User: The target is a CipC-like antibiotic response protein from Aspergillaceae, or possibly one domain of it.

Target sequence: MTWFGDDHDNARAHQEVNGTEGHQGHWSHQVIGGAAAYEAMKAYNDHEAKNGKPQSHTKAKEIGAGLAAAAVERLFETKGLDFIDKEKAKYHAQKEAEEAINRHY

Starting minibinder: SEEEEEEEDRRRDRIMDRADDIMEQAFDALSNKDAAALKRALALIDEFLAAEPPGLAFKIGRESLAKIRIGILRELRSQ

Backbone model:
């Protein structure tokens, strides 16, 4: 299941972040958040395949948001950046994941 | 029961909406470096966490608000 089309900002952010070599680690929280949301919703498909459909729409959003927060942690793991920027990226990623779930249901 | 699950979902949504509002106020205050706004956001965070809202979602968790609180205190000390 595809949550973000190839032209979506989140898919482009994910491609940009994953195509970057070591000297280009100055991403905005919007770019990191979008890339994380893209990654999270792909992981959501795996979670659903293993565990079945969530019991409620609210639970689905919690799962997506949790996966988004985890994806931000992975993308930020090597940076000595401000921890507030990381929290902004998490908030952005979680909002994008929730919107994707809302559009789908 | 289904009624209990629906009420829990609505309660969880209200908690998440409140936390979202607090986080946006805090982020705005940090961006503007506005001491009065930072103090208001700090008070909102402290009041929200003191209420110990149950079942905070991964999106807006107690850990995230605690980290933002530290950022507010850091900014206030720098002024």
């Amino acid at each position: 299941m595809t949550w973000f089309g190839d032209d979506h900002d989140n898919a482009r952010a994910h491609q940009e972040v994953n195509g970057t070599e070591g000297h280009q680690g100055h991403w905005s929280h919007q770019v990191i958040g979008g890339a994380a949301a893209y990654e999270a919703m792909k992981a959501y498909n795996d979670h659903e395949a293993k565990n079945g459909k969530p019991q409620s729409h609210t639970k689905a959003k919690e799962i997506g948001a949790g996966l988004a927060a985890a994806a931000v942690e992975r993308l930020f793991e090597t940076k000595g950046l401000d921890f507030i920027d990381k929290e902004k990226a998490k908030y952005h990623a979680q909002k994008e994941a929730e919107e994707a779930i809302n559009r789908h249901y | 029961s289904e009624e209990e699950e629906e009420e829990e979902d609505r309660r969880r949504d209200r908690i998440m909406d409140r936390a979202d509002d607090i986080m946006e106020q805090a982020f705005d205050a940090l961006s503007n470096k506005d001491a009065a706004a930072l103090k208001r956001a700090l008070a909102l965070i402290d009041e929200f966490l003191a209420a110990e809202p149950p079942g905070l979602a991964f999106k807006i968790g107690r850990e995230s608000l605690a980290k933002i609180r530290i950022g507010i205190l850091r900014e206030l000390r720098s002024q």

What is the site like?

Reply: It is mostly helical and rich in charge. On the target, Glu62, Asp82, Glu87 and several lysines accompany the greasier Phe83, Ile84 and Tyr91. The binder meets them with its first and third helices. None of these binders has been made or assayed, so structures and outcomes alike are computed.

User: What about aspartate in place of Glu24 and phenylalanine in place of Gly71? Glu24, in helix 1, rests against and hydrogen-bonds to the target's Tyr91, while Gly71, in helix 3, grazes its Phe83 and Ile84.

Reply: The pair is predicted to impair binding severely. No reliable pose emerges. A ring may not fit where glycine sat, but the two effects cannot be separated.

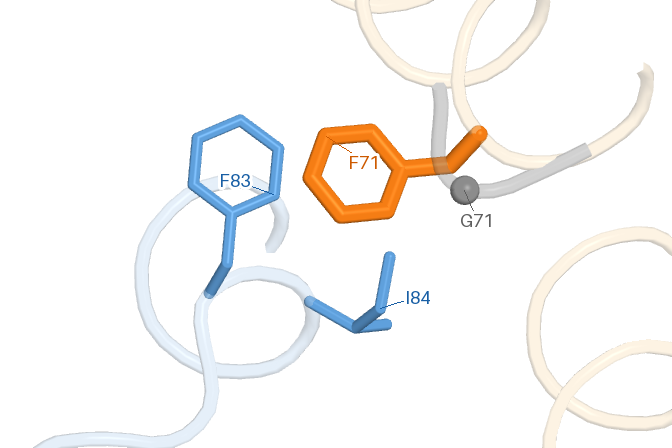
Phenylalanine in place of Gly71 near target Phe83 and Ile84, with the old residue gray, the new orange and the target blue. Each close-up shows one of several predicted models, with close polar atoms joined by dashes; the discussion ignores those that don't recur across predictions.

User: And glutamate in place of Asp20? This helix 1 aspartate lies against the target's Tyr91 and forms a salt bridge with its Lys95.

Reply: This variant is predicted to bind far more weakly, and its placement is uncertain. The charge is unchanged, so the extra methylene may carry the carboxylate out of position.

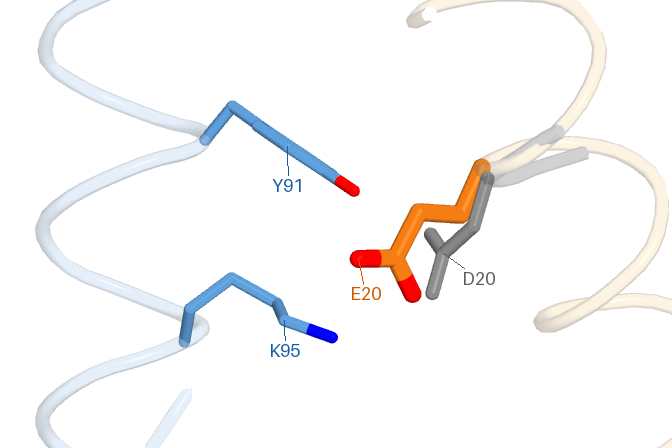
Glutamate in place of Asp20, overlaid on the earlier pose, with target Tyr91 and Lys95.

User: How about lysine in place of Arg12 with alanine in place of Phe58? Arg12, in helix 1, pairs with the target's Glu62 near its Lys59. Phe58, in helix 3, has no consistent target contact.

Reply: Together they are predicted to diminish binding sharply. The complex cannot be modelled with confidence. Removing a large ring could unsettle the binder's own packing, though neither substitution is isolated.

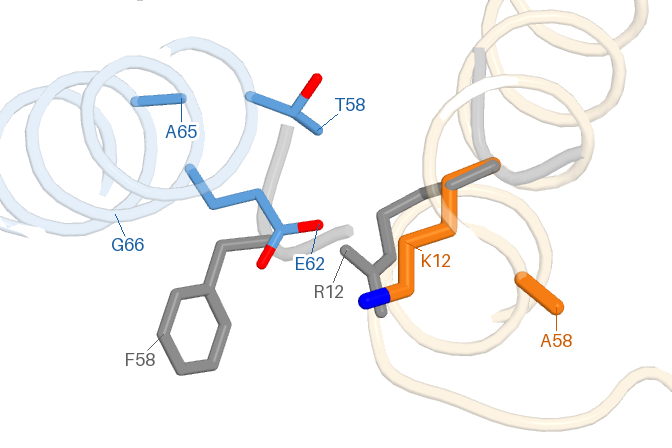
Lysine in place of Arg12 and alanine in place of Phe58, overlaid on the earlier pose, with target Thr58, Glu62, Ala65 and Gly66.

User: What of leucine in place of Ala57 and arginine in place of Lys67, both in helix 3? Ala57 touches the target's Glu62. Lys67 lies against its Phe83 and forms a salt bridge with Glu87, near Lys90.

Reply: Much weaker binding is predicted. Both side chains grow, which might crowd the interface, but without a dependable pose that is conjecture.

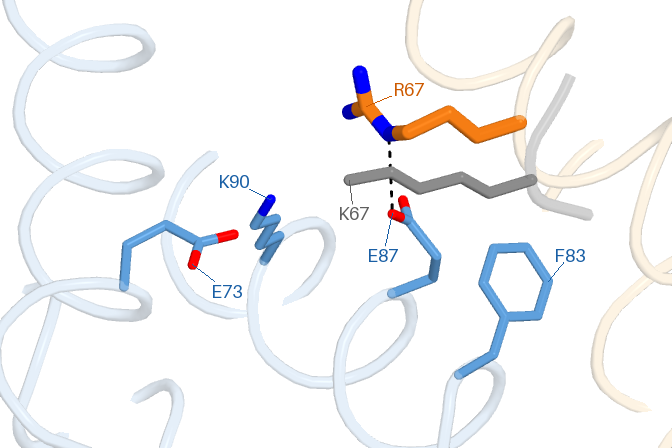
Arginine in place of Lys67, with target Glu73, Phe83, Glu87 and Lys90.

User: And glutamate in place of the binder's Lys59, a helix 3 residue with no lasting target contact?

Reply: That is predicted to impair binding greatly, leaving no credible pose. The contacts do not explain it. Possibly the already acidic binder tolerates more negative charge poorly here.

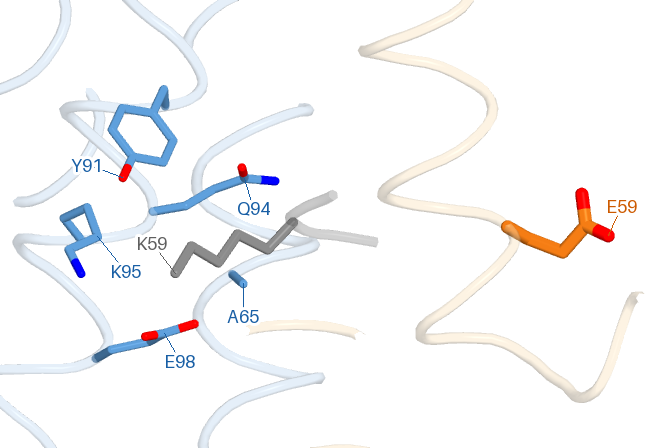
Glutamate in place of binder Lys59, overlaid on the earlier pose, with target Ala65, Tyr91, Gln94, Lys95 and Glu98.

User: What does glutamine in place of Met16 do? From helix 1, the methionine only brushes the target's Glu98.

Reply: It is predicted to diminish binding considerably. Glutamine skims the target's Tyr91 and Glu98, and the binder shifts. Its Asp20 gains a hydrogen bond to Tyr91 and its Ile60 meets Gln94, but its Asp9 leaves Ser56 and Thr58, and its Arg12 no longer nestles against Glu62. Methionine's nonpolar chain may help seat the helix.

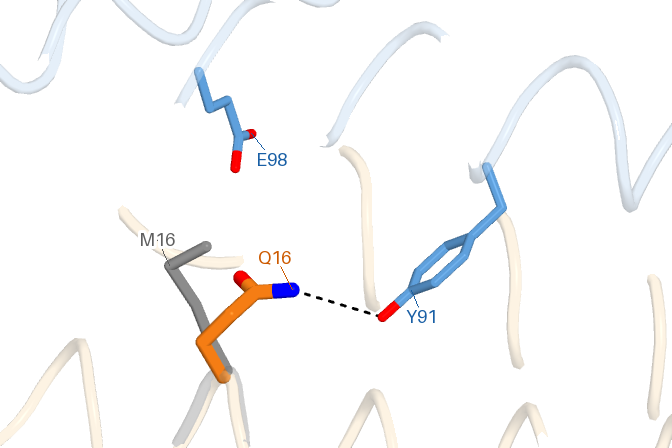
Glutamine in place of Met16, with the old binder overlaid on the new pose, near target Tyr91 and Glu98.

User: Take glutamate in place of Asp13 with lysine in place of Glu24, both in helix 1. Asp13 grazes the target's Thr58, and Glu24 has its hydrogen bond to Tyr91.

Reply: This pair is predicted to improve binding, and the variant becomes the incumbent. Glu13 lightly touches the target's Thr58 and Lys61, Lys24 just reaches Tyr91, and the binder's Arg12 now leans on target Lys59. The lost hydrogen bond seems dispensable. These sparse contacts hardly explain the gain, though reduced negative charge might contribute.

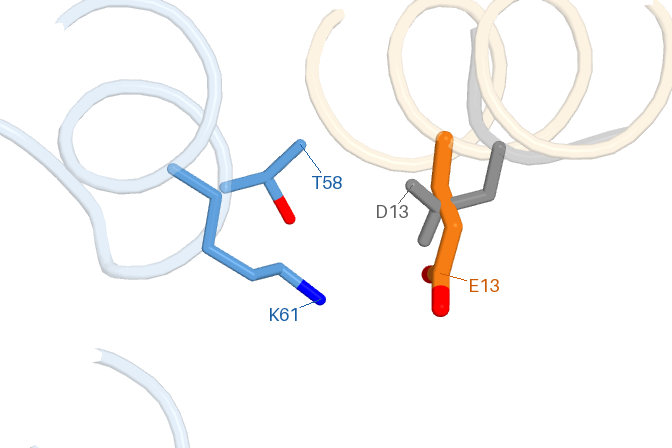
Glutamate in place of Asp13, with target Thr58 and Lys61.

User: What about glutamine in place of Phe27 and alanine in place of Leu56? Phe27, in helix 1, sits against the target's Glu87, Lys88 and Tyr91, and Leu56, in helix 3, against its Glu62.

Reply: The variant is predicted to bind much more weakly than the incumbent, with no trustworthy pose. Both substitutions remove hydrophobic surface, so either could be responsible.

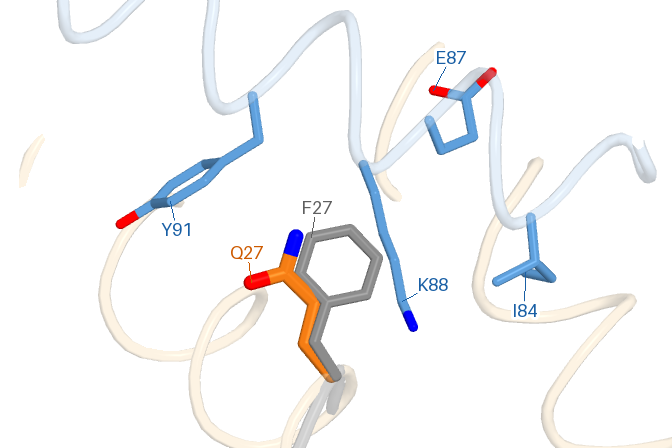
Glutamine in place of Phe27, overlaid on the earlier pose, with target Ile84, Glu87, Lys88 and Tyr91.

User: And tryptophan in place of that same Phe27, with lysine in place of Ser64? The serine, in helix 3, hydrogen-bonds to the target's Glu87.

Reply: These are predicted to impair binding heavily, and the pose is unresolved. Both old residues meet Glu87, so two larger side chains may overfill that area.

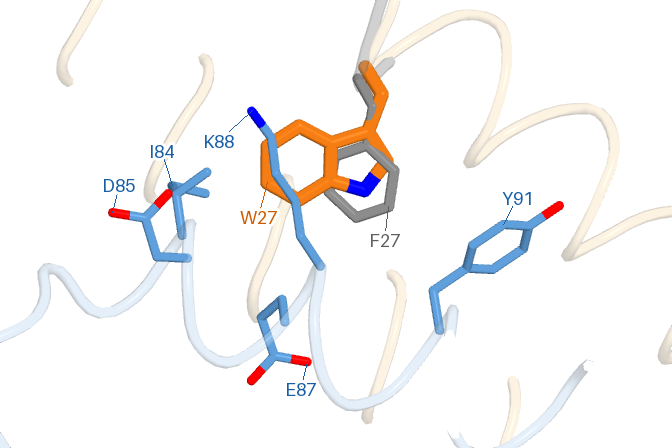
Tryptophan in place of Phe27, overlaid on the earlier pose, with target Ile84, Asp85, Glu87, Lys88 and Tyr91.

User: How does arginine in place of Met23 fare? This helix 1 methionine lies against the target's Tyr91.

Reply: It is predicted to boost binding, and joins Glu13 and Lys24 in the new incumbent. Arginine keeps the Tyr91 contact and adds a hydrogen bond to the target's Gln94. Its long stem probably stands in for methionine while its tip reaches a polar partner.

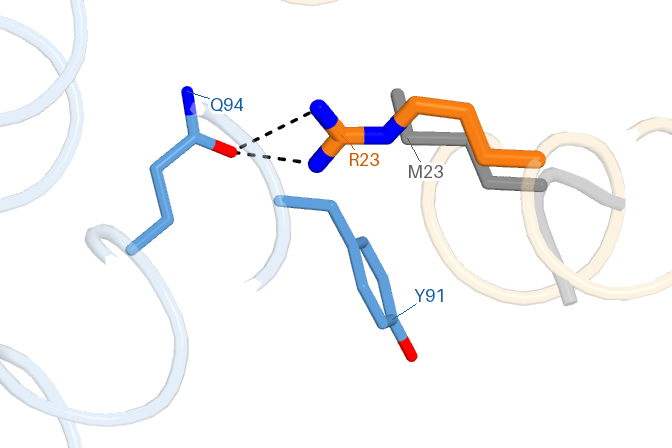
Arginine in place of Met23, with target Tyr91 and Gln94.

User: Consider methionine in place of Ile60 and histidine in place of Ser64. In helix 3, Ile60 covers the target's Ala65 and Gly66, and Ser64 bonds to its Glu87.

Reply: The prediction is for far weaker binding. Methionine keeps isoleucine's contacts, but histidine gives up Glu87, touching the target's Lys90 and hydrogen-bonding to Gln94. The binder's Arg12 and Leu56 lose their packing against target Glu62, and Arg12 also against Lys59. Histidine's bulk may disturb the fit, although methionine could share the blame.

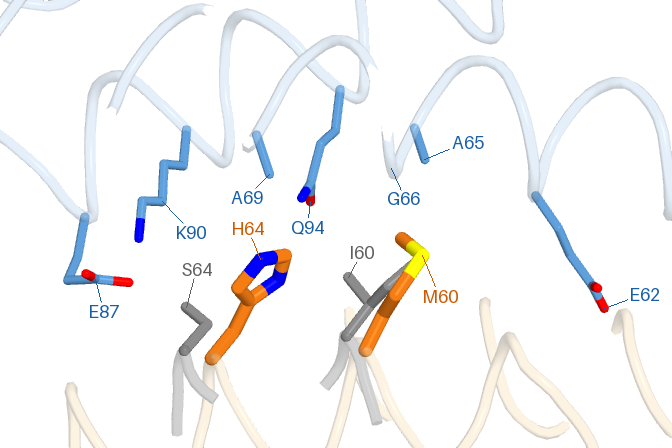
Methionine in place of Ile60 and histidine in place of Ser64, with target Glu62, Ala65, Gly66, Ala69, Glu87, Lys90 and Gln94.

User: What about aspartate in place of Glu13, restoring the original residue? The glutamate just brushes the target's Thr58.

Reply: Predicted binding is essentially unchanged, and the incumbent keeps Glu13. Aspartate forms a salt bridge with the target's Lys61, to no evident benefit. Since either acid serves, Lys24 probably supplied the earlier paired gain.

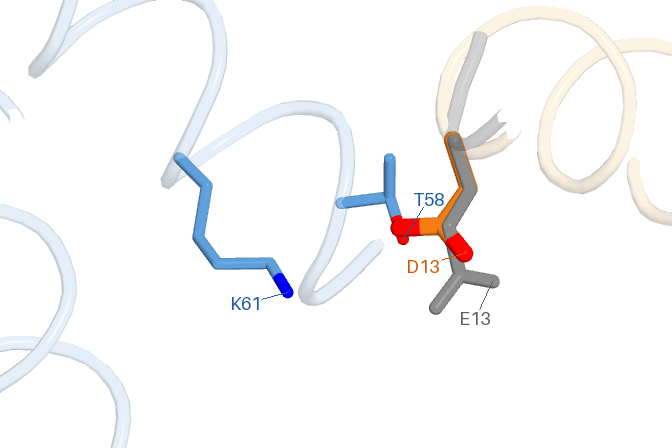
Aspartate in place of Glu13, with target Thr58 and Lys61.

User: And alanine in place of Lys67? In the incumbent, this lysine forms salt bridges with the target's Glu73 and Glu87, close to its Lys90.

Reply: The variant is predicted to bind about as tightly, so the incumbent stands. Alanine still touches Glu87 but loses both bridges. Relief from repulsion by Lys90 may offset that, and exposed salt bridges often contribute little.

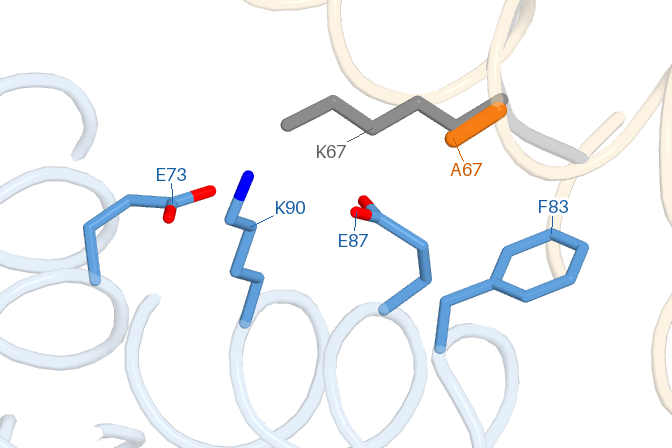
Alanine in place of Lys67, with target Glu73, Phe83, Glu87 and Lys90.

User: What of glycine in place of Asp9 and isoleucine in place of Arg74? Asp9, in helix 1, hydrogen-bonds to the target's Ser56. Arg74, in helix 3, pairs with its Asp82 and rests on Phe83.

Reply: They are predicted to diminish binding drastically, and no convincing pose remains. Polar links go from both ends of the site, and glycine may loosen the helix, but the individual costs are unknown.

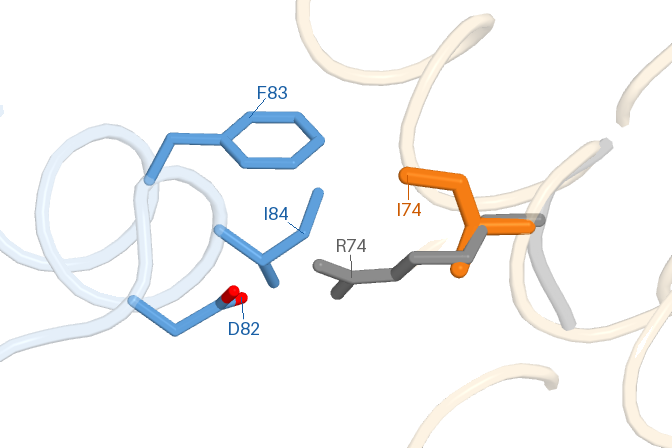
Isoleucine in place of Arg74, overlaid on the earlier pose, with target Asp82, Phe83 and Ile84.

User: How about phenylalanine in place of Arg23, which touches the target's Tyr91 and bonds to its Gln94?

Reply: This is predicted to impair binding. The ring meets Tyr91 but cannot bond to Gln94, and the binder moves. Its Asp20 gains a hydrogen bond to Tyr91, while its Arg12 slips off target Lys59 and its Met16 off Lys61 and Glu62. As with methionine, nonpolar contact alone seems to offer less than arginine does.

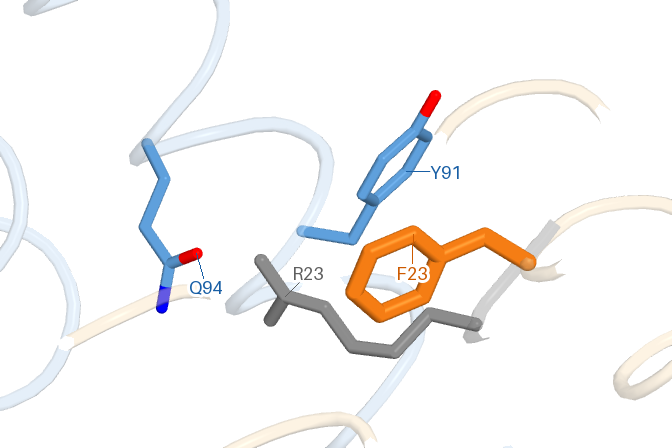
Phenylalanine in place of Arg23, with target Tyr91 and Gln94.

User: And asparagine in place of Arg12 with histidine in place of Ala57? Arg12 lies along the target's Thr58 and Lys59 and pairs with Glu62, which Ala57 touches and hydrogen-bonds through its backbone.

Reply: Little change in binding is predicted, so the incumbent stays. Both new residues merely graze Glu62, and asparagine also Thr58. The binder's Glu13, Ser31 and Ile60 pick up target Lys61, Lys88 and Ala69 respectively, while its Leu56, Ile60 and Lys67 lose Glu62, Ala65 and Glu73. Gains may balance losses, and Arg12 appears replaceable in this setting.

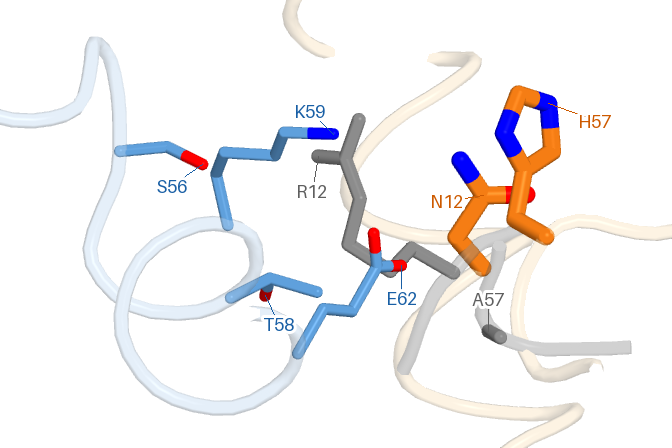
Asparagine in place of Arg12 and histidine in place of Ala57, with target Ser56, Thr58, Lys59 and Glu62.

User: Which design comes out best overall?

Reply: The one carrying Glu13, Arg23 and Lys24. It is predicted to bind far more tightly than the start, with a confidently modelled interface.

Final sequence: SEEEEEEEDRRRERIMDRADDIRKQAFDALSNKDAAALKRALALIDEFLAAEPPGLAFKIGRESLAKIRIGILRELRSQ

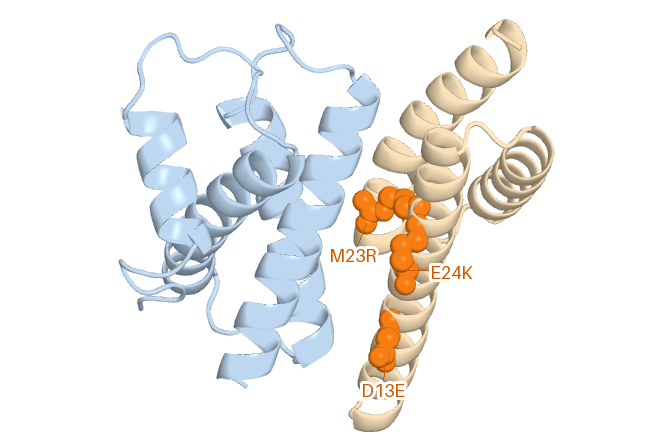
The whole final complex, with the target pale blue, the binder pale orange and side chains that differ from the start as orange spheres.

User: So what does this target want from a binder?

Reply: The clearest preferences surround the target's Tyr91. The predictions favor a short acid at binder position 20, facing Lys95, and arginine at 23, lying against Tyr91 and reaching Gln94. They also favor methionine at 16 and probably lysine at 24.

Paired substitutions suggest, less firmly, keeping the binder's Phe27 against the target's Glu87, Lys88 and Tyr91, a small serine at 64 for Glu87, and Asp9 and Arg74 at the ends of the site. Binder positions 13 and 67 look more forgiving, as do 12 and 57 when changed together.

The predictions disfavor glutamine at binder position 16, glutamate at 20 or 59 and phenylalanine at 23, and they hint against bulk at 64 and 71. Salt bridges alone are a poor guide here, since several come and go with little change in predicted binding.